Designing a minibinder against recombination protein NinB

The surface that this binder covers on recombination protein NinB has two parts: a largely hydrophobic helical face bordered by an aromatic loop, and an exposed stretch of beta strand. The 94-residue starting design lays its third helix on the helical face and its third strand beside the target's strand, while its first helix reaches both regions. Every structure and every effect on binding described here is computed, not measured.

Target sequence: MRSLEQNRMMWANLEDIAQQVVWYGVKLTKDEWKDVLTAALKKQKVVPGIEGGFVVIGARTSKMTVPEMTELIELSTAFGTQQGVKFRAFVDD

Starting binder sequence: SKAKKLMKRYVDKFIKLVEEYIKKMKEKDKKEKKKLKKNLKKLKKTKDKPKFTFDFLGVIIKFDGNKAEVTPEPGPGGSPVAMAEALLLMRSAQ

Co-folded model of the target and the binder:
């Protein structure tokens, strides 16, 4: 893990999405948004949970590399912008 | 079987969520909406087969009717945003 600033930016984006996006009547937590967007980025398999939840087959150690964190920041920015999210990280300069 | 019944319930709920997604699509996205409606109609016709696929805005979602397994992957025209949306729909159907 290379940069505390990248980690801070990632969580700020996820928090903004979690606060501003209602996905089909449901508000997800920032941790749930991280799990979904990470799975999208990494093309991880998803097994439908019988009683709910998000099950990832072939899960690996959860550490993010610097390139992966950069990609997640970019994906969260693109997704949130499409959803009309206002990102505090870009406003605060 | 029990697993087959649960997969059918999952697919039925997924179809309903895609229909809601289509309702929210803006008029400017009319061409993409029409494509998605056609893909959804095809999915409805094939959902009873052991294996079938669904094209969601260029993301391929593969259903395995014998196992509770759903695997999205980028296809022609797929984007990371469409991938995130596909995964969100799949998660919401659980």
């Amino acid at each position: 893990m290379r940069s505390l600033e990248q980690n801070r930016m990632m969580w700020a984006n996820l928090e903004d999405i979690a606060q501003q996006v209602v996905w089909y009547g449901v508000k997800l937590t920032k941790d749930e948004w991280k799990d979904v967007l990470t799975a999208a980025l990494k093309k991880q398999k998803v097994v439908p949970g019988i009683e709910g939840g998000f099950v990832v087959i072939g899960a690996r150690t959860s550490k993010m590399t610097v390139p992966e964190m950069t990609e997640l920041i970019e994906l969260s920015t693109a997704f949130g912008t499409q959803q009309g999210v206002k990102f505090r990280a870009f406003v605060d300069d | 079987s029990k697993a087959k019944k649960l997969m059918k319930r999952y697919v039925d709920k997924f179809i309903k969520l895609v229909e809601e997604y289509i309702k929210k699509m803006k008029e400017k996205d009319k061409k993409e909406k029409k494509k998605l409606k056609k893909n959804l109609k095809k999915l409805k016709k094939t959902k009873d087969k052991p294996k079938f696929t669904f094209d969601f805005l260029g993301v391929i979602i593969k259903f395995d009717g014998n196992k509770a397994e759903v695997t999205p992957e980028p296809g022609p025209g797929g984007s990371p945003v469409a991938m995130a949306e596909a995964l969100l729909l799949m998660r919401s159907a659980q």

Binder residues are identified by position, while a letter joined to a number, such as W23, always means a target residue. Each variant is built on and compared with the current lead, which at first is the starting design.

1. This variant changes Y to L at position 10 and L to Y at position 88. The original tyrosine rests on target P48, and the leucine sits among W23, W33, V36 and F79. The pair is predicted to be deleterious and is dropped. No reliable binding pose emerges. A larger, more polar ring may fit poorly in the leucine's hydrophobic site, but either edit could be responsible.

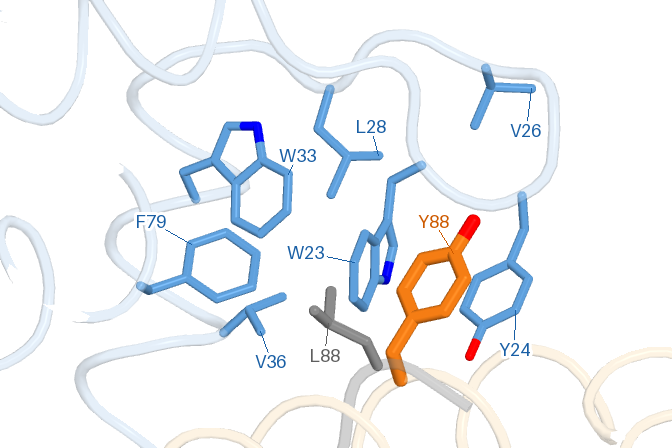
L to Y at position 88 near target W23, W33, V36 and F79, with the old side chain gray, the new one orange and target residues blue. These views use one predicted model apiece and draw its polar contacts as dashes; a bond that most other predictions lack is treated as absent in the text.

2. The edits are M to Q at position 7, K to Y at 24, A to R at 68 and P to G at 80. Positions 7 and 68 graze target P48, while 24 touches Y24 and 80 touches L75. Predicted binding is weaker, so the starting design stays. The complex cannot be modelled with confidence. One possible cost is that glycine removes both proline's rigidity and its surface against L75.

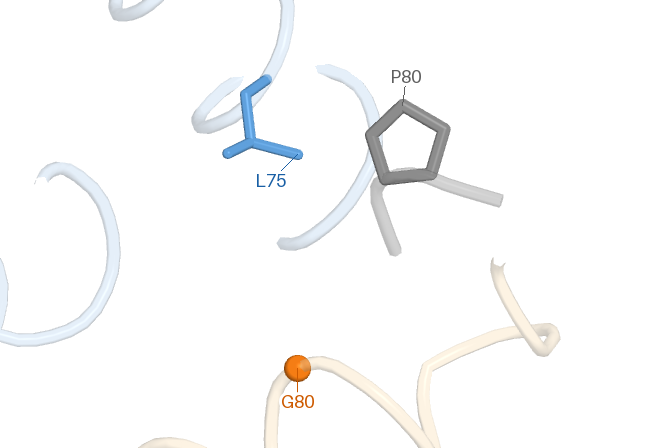
P to G at position 80 beside target L75, with the variant laid onto the earlier design's pose.

3. Here V to F at position 70 accompanies Q to I at position 94. The valine shares a backbone hydrogen bond with target V46, and the glutamine bonds to the backbone of G53. The combination is predicted to be harmful and is not kept. The binder's placement becomes uncertain. Phenylalanine might crowd the paired strands, and isoleucine has no side-chain group for hydrogen bonding.

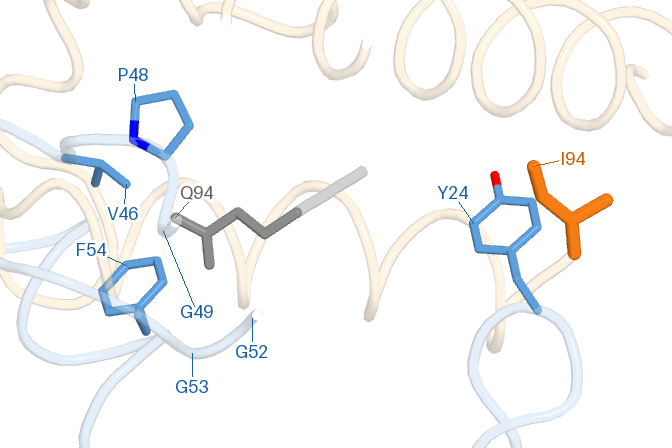
Q to I at position 94 near target G52, G53 and F54, with the variant laid onto the earlier design's pose.

4. This variant combines L to F at position 6, A to S at 68, L to F at 88 and L to G at 89. Position 6 has no steady partner, 68 brushes target V47 and P48, 88 occupies the hydrophobic site, and 89 touches Y24. The modelled interaction gets weaker, and the edits are discarded. No dependable pose results. Glycine could loosen the third helix just where it must accommodate a bulkier neighbour.

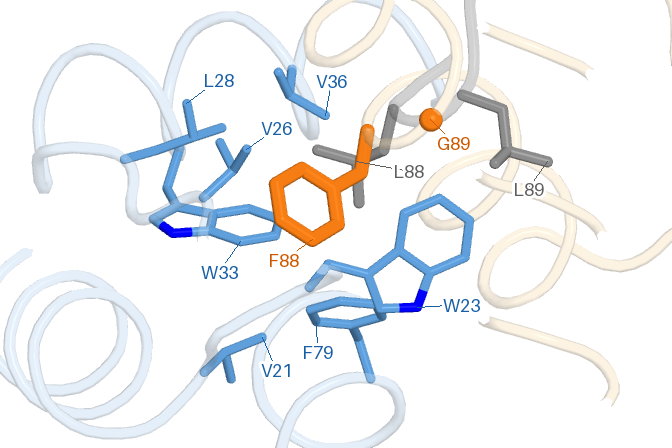
L to F at position 88 and L to G at position 89, with target W23, W33, V36 and F79.

5. The edits are E to K at position 20, N to E at 66, T to I at 71 and P to I at 72. Position 20 touches target Y24 and 71 touches K45, while the others have no steady partner. Predicted binding is much stronger, and this becomes the current lead. Both contacts persist, and position 72 now forms a backbone hydrogen bond with Q44. Elsewhere, position 89 gains W23 and 91 stops packing against E32. Proline lacks a backbone NH, so replacing it plausibly extends the strand pairing, although that edit is not tested alone.

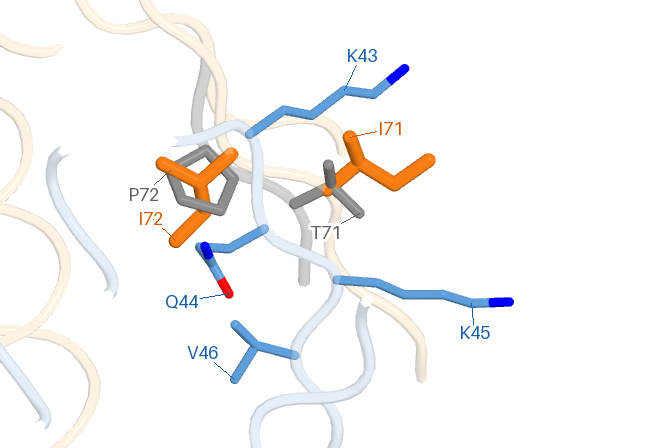
P to I at position 72 and T to I at position 71, alongside target K43, Q44, K45 and V46.

6. I to Y at position 72 is paired with L to W at position 89. The isoleucine bonds through its backbone to target Q44, and the leucine lies against W23 and Y24. These edits are predicted to be strongly deleterious and are left behind. With no trustworthy pose to inspect, crowding by one or both aromatic rings is only a guess.

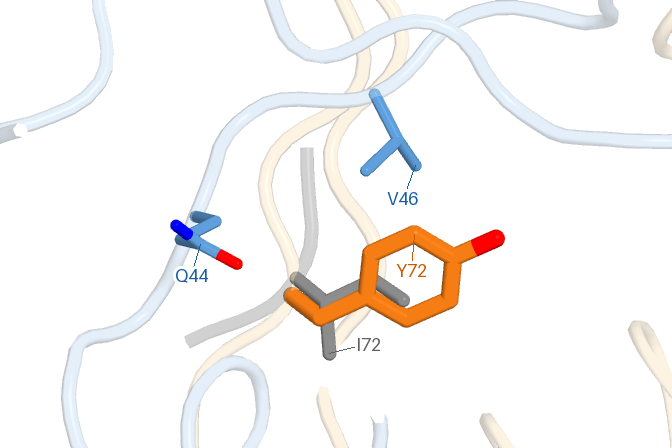
I to Y at position 72, with target Q44 and V46.

7. This variant changes L to R at position 88 and M to F at position 90. The leucine contacts target W23, W33, V36 and F79, while the methionine has no steady contact. The modelled interaction gets much weaker, and the current lead stands. The binder finds no convincing placement. Burying arginine's charge among hydrophobic residues is a likely cost, though the phenylalanine may contribute.

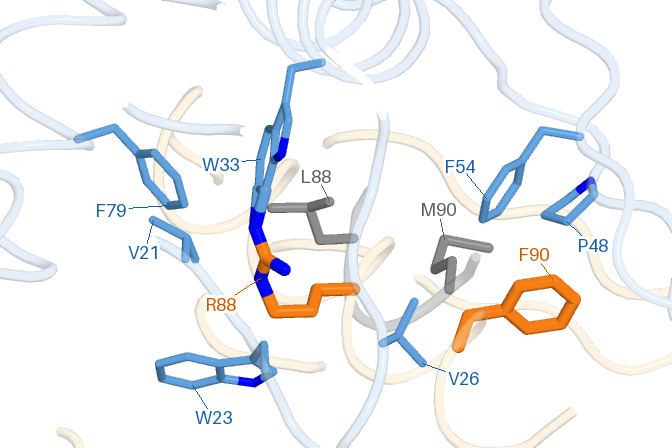
L to R at position 88 and M to F at position 90, with target W23, W33, P48, F54 and F79.

8. The only edit is K to E at position 62, a second-strand site with no steady target contact. It is predicted to be very harmful, and the variant is set aside. The glutamate has no steady partner either, so contacts do not explain the result.

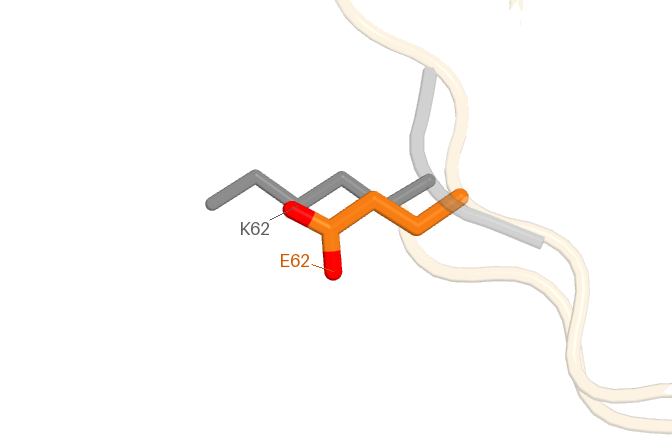
K to E at position 62, with no target residue close enough to draw.

9. The edits are K to E at position 24, I to M at 61, K to E at 62 and G to K at 65. Only position 24 reaches the target, grazing Y24. The set is predicted to be beneficial and gives the new current lead. Contacts at the edited sites are unchanged, but positions 6 and 7 now pack against P48, and 10 bonds to the backbone of G52. Position 94 loses its bond to G53. The cost of glutamate at 62 appears to depend on context, and the new lysine at 65 may compensate for its charge.

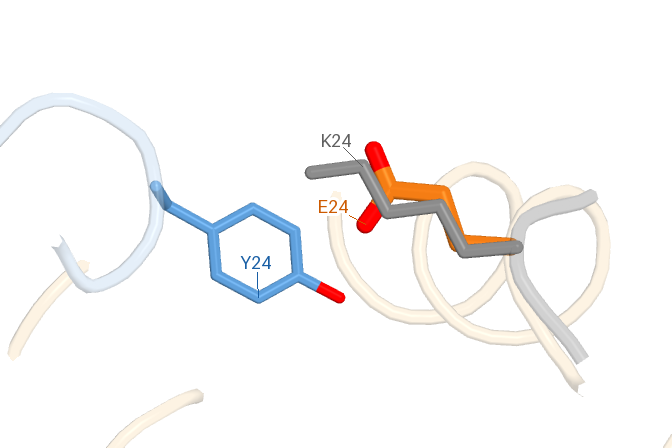
K to E at position 24, beside target Y24.

10. This variant changes D to N at position 55, on the first strand and without a steady target partner. The edit is predicted to be helpful and is carried forward. Asparagine makes no steady contact either, and position 87 loses its packing against target Q44. Removing a negative charge may matter, but the contacts offer no explanation.

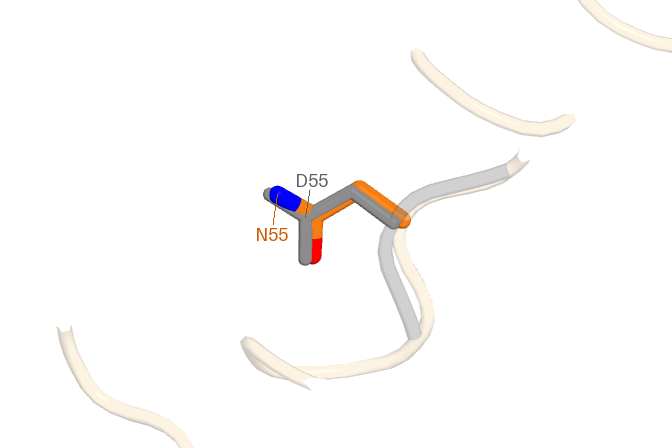
D to N at position 55, with no target residue within drawing range.

11. Y to D at position 10 comes with Y to V at position 21. The first tyrosine covers target P48, G52, G53 and F54 and bonds to the backbones of G49 and G52, while the second only brushes Y24. Predicted binding is stronger, making this the current lead. Aspartate retains G53 and F54, and valine settles against Y24. The arginine at position 9 now bonds to G49, and 87 and 91 regain packing with Q44 and E32, while 89 loses Y24 and 90 loses V46. Smaller side chains may let their neighbours seat better.

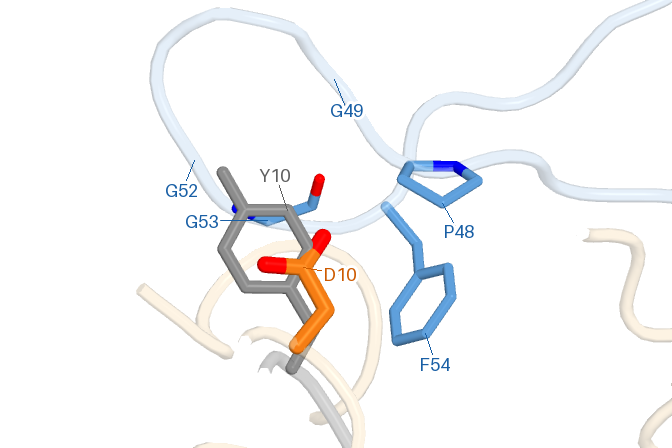
Y to D at position 10, with target P48, G49, G52, G53 and F54.

12. The edits are R to M at position 9, E to W at 69, I to F at 72 and E to Q at 73. In that order, the old residues supply a hydrogen bond to target G49, a salt bridge with K45, backbone pairing with Q44 and packing against K43. The modelled interaction gets far weaker, so none is kept. Both hydrogen bonds and the salt bridge vanish, leaving the edited strand residues with only glancing contacts. Positions 7 and 10 lose packing too. Together, these polar interactions probably help hold the binder in register.

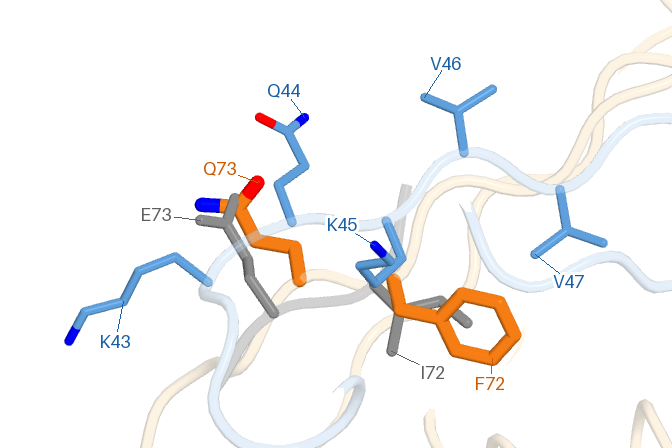
I to F at position 72 and E to Q at position 73, along target K43 to V47.

13. This variant changes E to D at position 73 and L to I at position 89, which touch target K43 and W23 respectively. The pair is predicted to be deleterious, leaving the current lead in place. Aspartate still reaches K43 and position 83 gains Q44, but isoleucine only skims W23. Branching closer to the backbone may make it a poorer match for that ring.

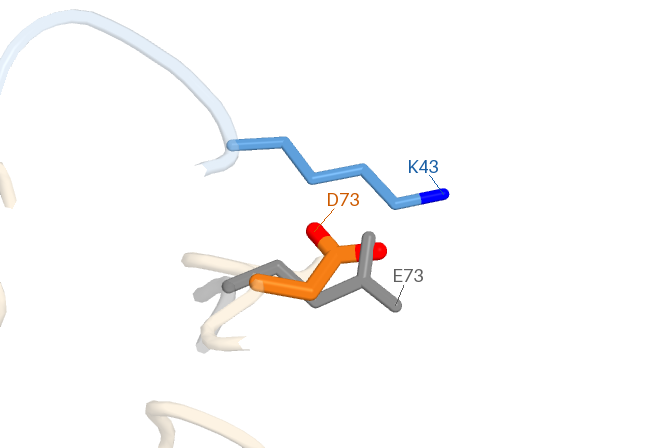
E to D at position 73, beside target K43.

14. The edits are M to L at position 7, V to W at 21, A to V at 68 and R to V at 91. Position 7 touches target P48 and F54, 21 touches Y24, and 68 touches P48. The arginine lies against L28 and forms a salt bridge with E32. Predicted binding is much weaker, and the variant is dropped. Positions 7 and 68 keep their partners, tryptophan shifts to W23, and valine at 91 loses both L28 and E32. The missing salt bridge is a plausible cause, though packing also rearranges elsewhere.

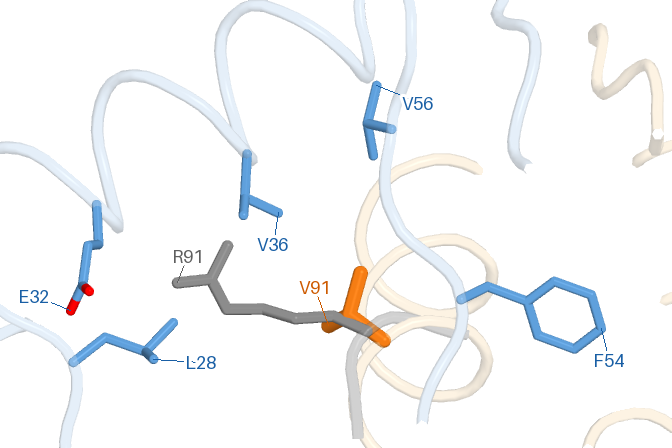
R to V at position 91, with target L28, E32, V36, F54 and V56.

15. This variant combines D to E at position 10, E to D at 69, M to K at 90 and S to Y at 92. Beforehand, 10 touches target G53 and F54, 69 forms the K45 salt bridge, 90 meets F54 through backbone and side chain, and 92 grazes V26. The set is predicted to be highly harmful and is not adopted. No pose is well supported. Aspartate may be too short to reach K45, or lysine may suit F54 less well than methionine does.

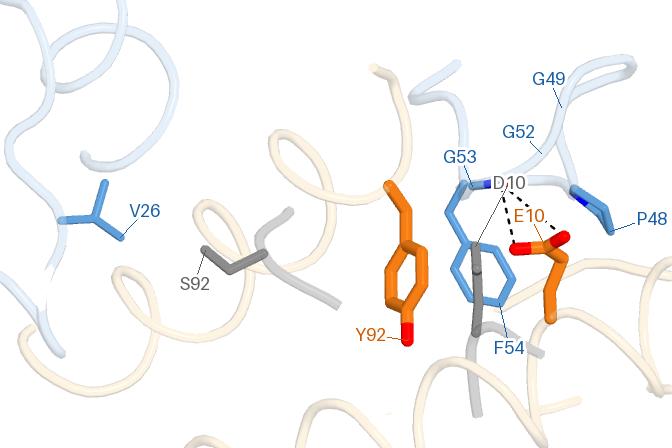
D to E at position 10 and S to Y at position 92, with target V26, P48, G53 and F54.

16. V to W at position 70 joins I to L at position 72. Both old residues pack against target V46, and the valine also touches F54. The modelled interaction gets much weaker, so the current lead is unchanged. Their backbone bonds to V46 and Q44 survive, but neither new side chain packs on V46, and positions 6 and 7 lose P48. New contacts, including a salt bridge from 73 to K43, apparently cannot compensate. Strand pairing seems to need well-fitting side chains as well.

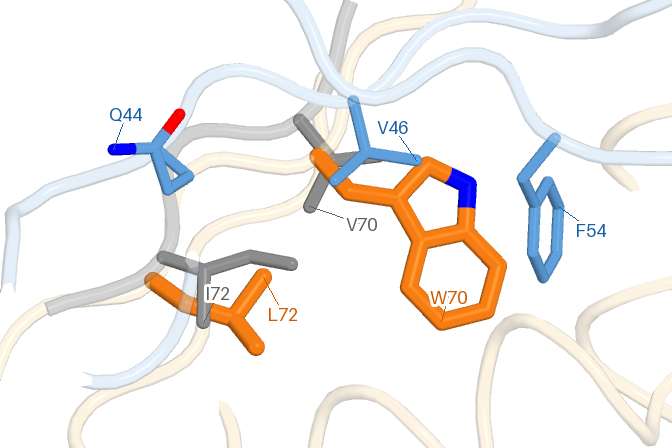
V to W at position 70 and I to L at position 72, with target Q44, V46 and F54.

17. The edits are R to E at position 9, M to Q at 25, I to K at 71 and E to G at 85. Position 9 bonds to target G49, 25 brushes Y24, 71 lies against K43 and K45, and 85 touches W23. The variant is predicted to be strongly deleterious and is discarded. Its pose is unresolved. Repulsion between the new lysine and the target's lysines is one possible cause, and a helix loosened by glycine is another.

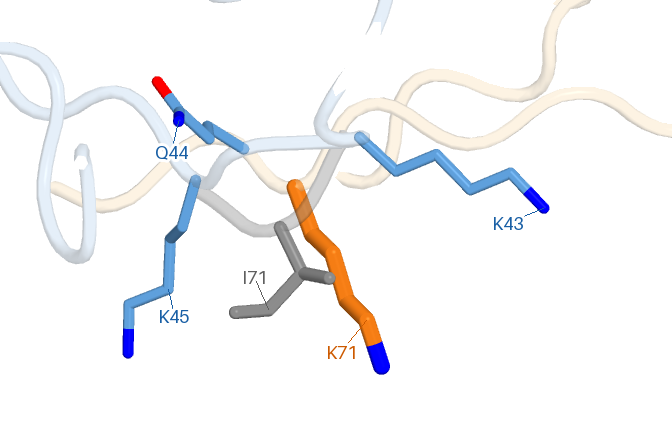
I to K at position 71, with target K43, Q44 and K45.

18. The single edit is I to F at position 72, where isoleucine pairs with the backbone of target Q44 and packs against V46. Predicted binding is far weaker, and isoleucine stays. Phenylalanine keeps both interactions and adds packing with Q44, while 73 gains a salt bridge to K43 and 94 reaches G53. However, position 70 loses its packing with V46, 9 its bond to G49, and 10 its contact with G53. The ring seems to fit locally at the expense of other parts of the interface.

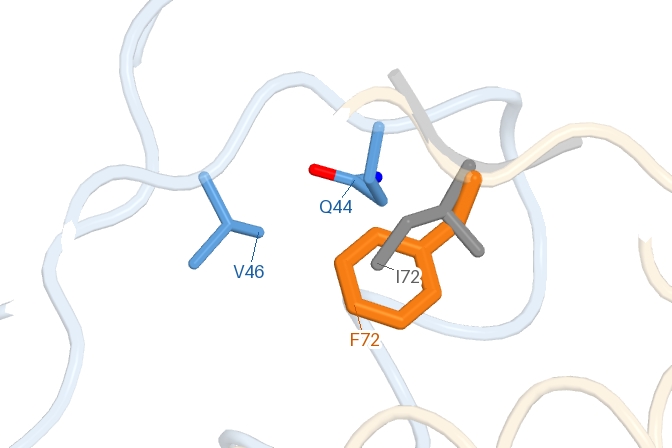
I to F at position 72, with target Q44 and V46.

19. This variant changes V to F at position 21, I to R at 71, P to E at 80 and L to M at 88. Position 21 touches target Y24, 71 touches K43 and K45, 80 touches L75, and 88 fills the hydrophobic site. The edits are predicted to be very harmful and are not retained. Phenylalanine keeps Y24 and glutamate adds L41, but arginine only grazes the strand, and methionine trades F79 for L28. Positions 6, 7 and 9 also lose contacts. Charge repulsion at 71 and altered fit at 88 could both contribute.

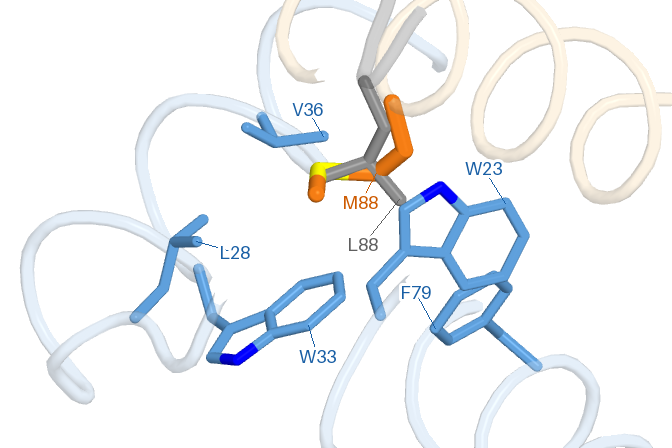
L to M at position 88, with target W23, L28, W33, V36 and F79.

The best design overall is variant 11, which also carries the edits of variants 5, 9 and 10. Its predicted binding is much stronger than that of the starting design, and its interface is modelled with confidence.

Final binder sequence: SKAKKLMKRDVDKFIKLVEKVIKEMKEKDKKEKKKLKKNLKKLKKTKDKPKFTFNFLGVIMEFDKEKAEVIIEPGPGGSPVAMAEALLLMRSAQ

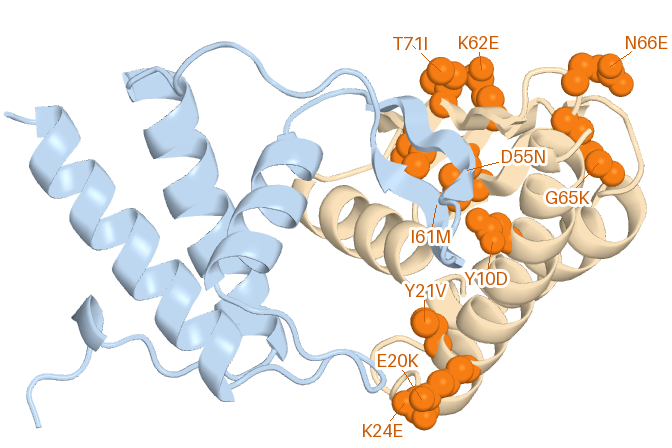
The whole final complex, with the target pale blue, the binder pale orange and side chains that differ from the start as orange spheres.

Along NinB's exposed strand, the predictions favor backbone pairing from binder positions 70 and 72 to target V46 and Q44, with compact, beta-branched side chains: valine at 70 and isoleucine at 71 and 72. Glutamates at 69 and 73 flank this stretch and complement target K45 and K43. On the helical face, they favor leucine at 88 among W23, W33, V36 and F79, leucine at 89 against W23, and arginine at 91 opposite E32. Methionine at 90 and alanine at 93 add backbone bonds to F54 and G53. The first helix completes the interface with hydrophobic residues at 6 and 7 on P48, arginine at 9 bonded to G49, and, as a pair, smaller residues than tyrosine at 10 and 21.

The clearest thing to avoid at the interface is phenylalanine at 72, which is predicted to be very harmful on its own. On the weaker evidence of combined edits, the predictions also disfavor proline at 72, aromatic residues at 70, positive charge at 71, replacing either leucine at 88 or 89, and losing the salt bridges at 69 and 91. Charge changes outside the interface, as at 55 and 62, also shift predicted binding and are best judged in the sequence that will carry them.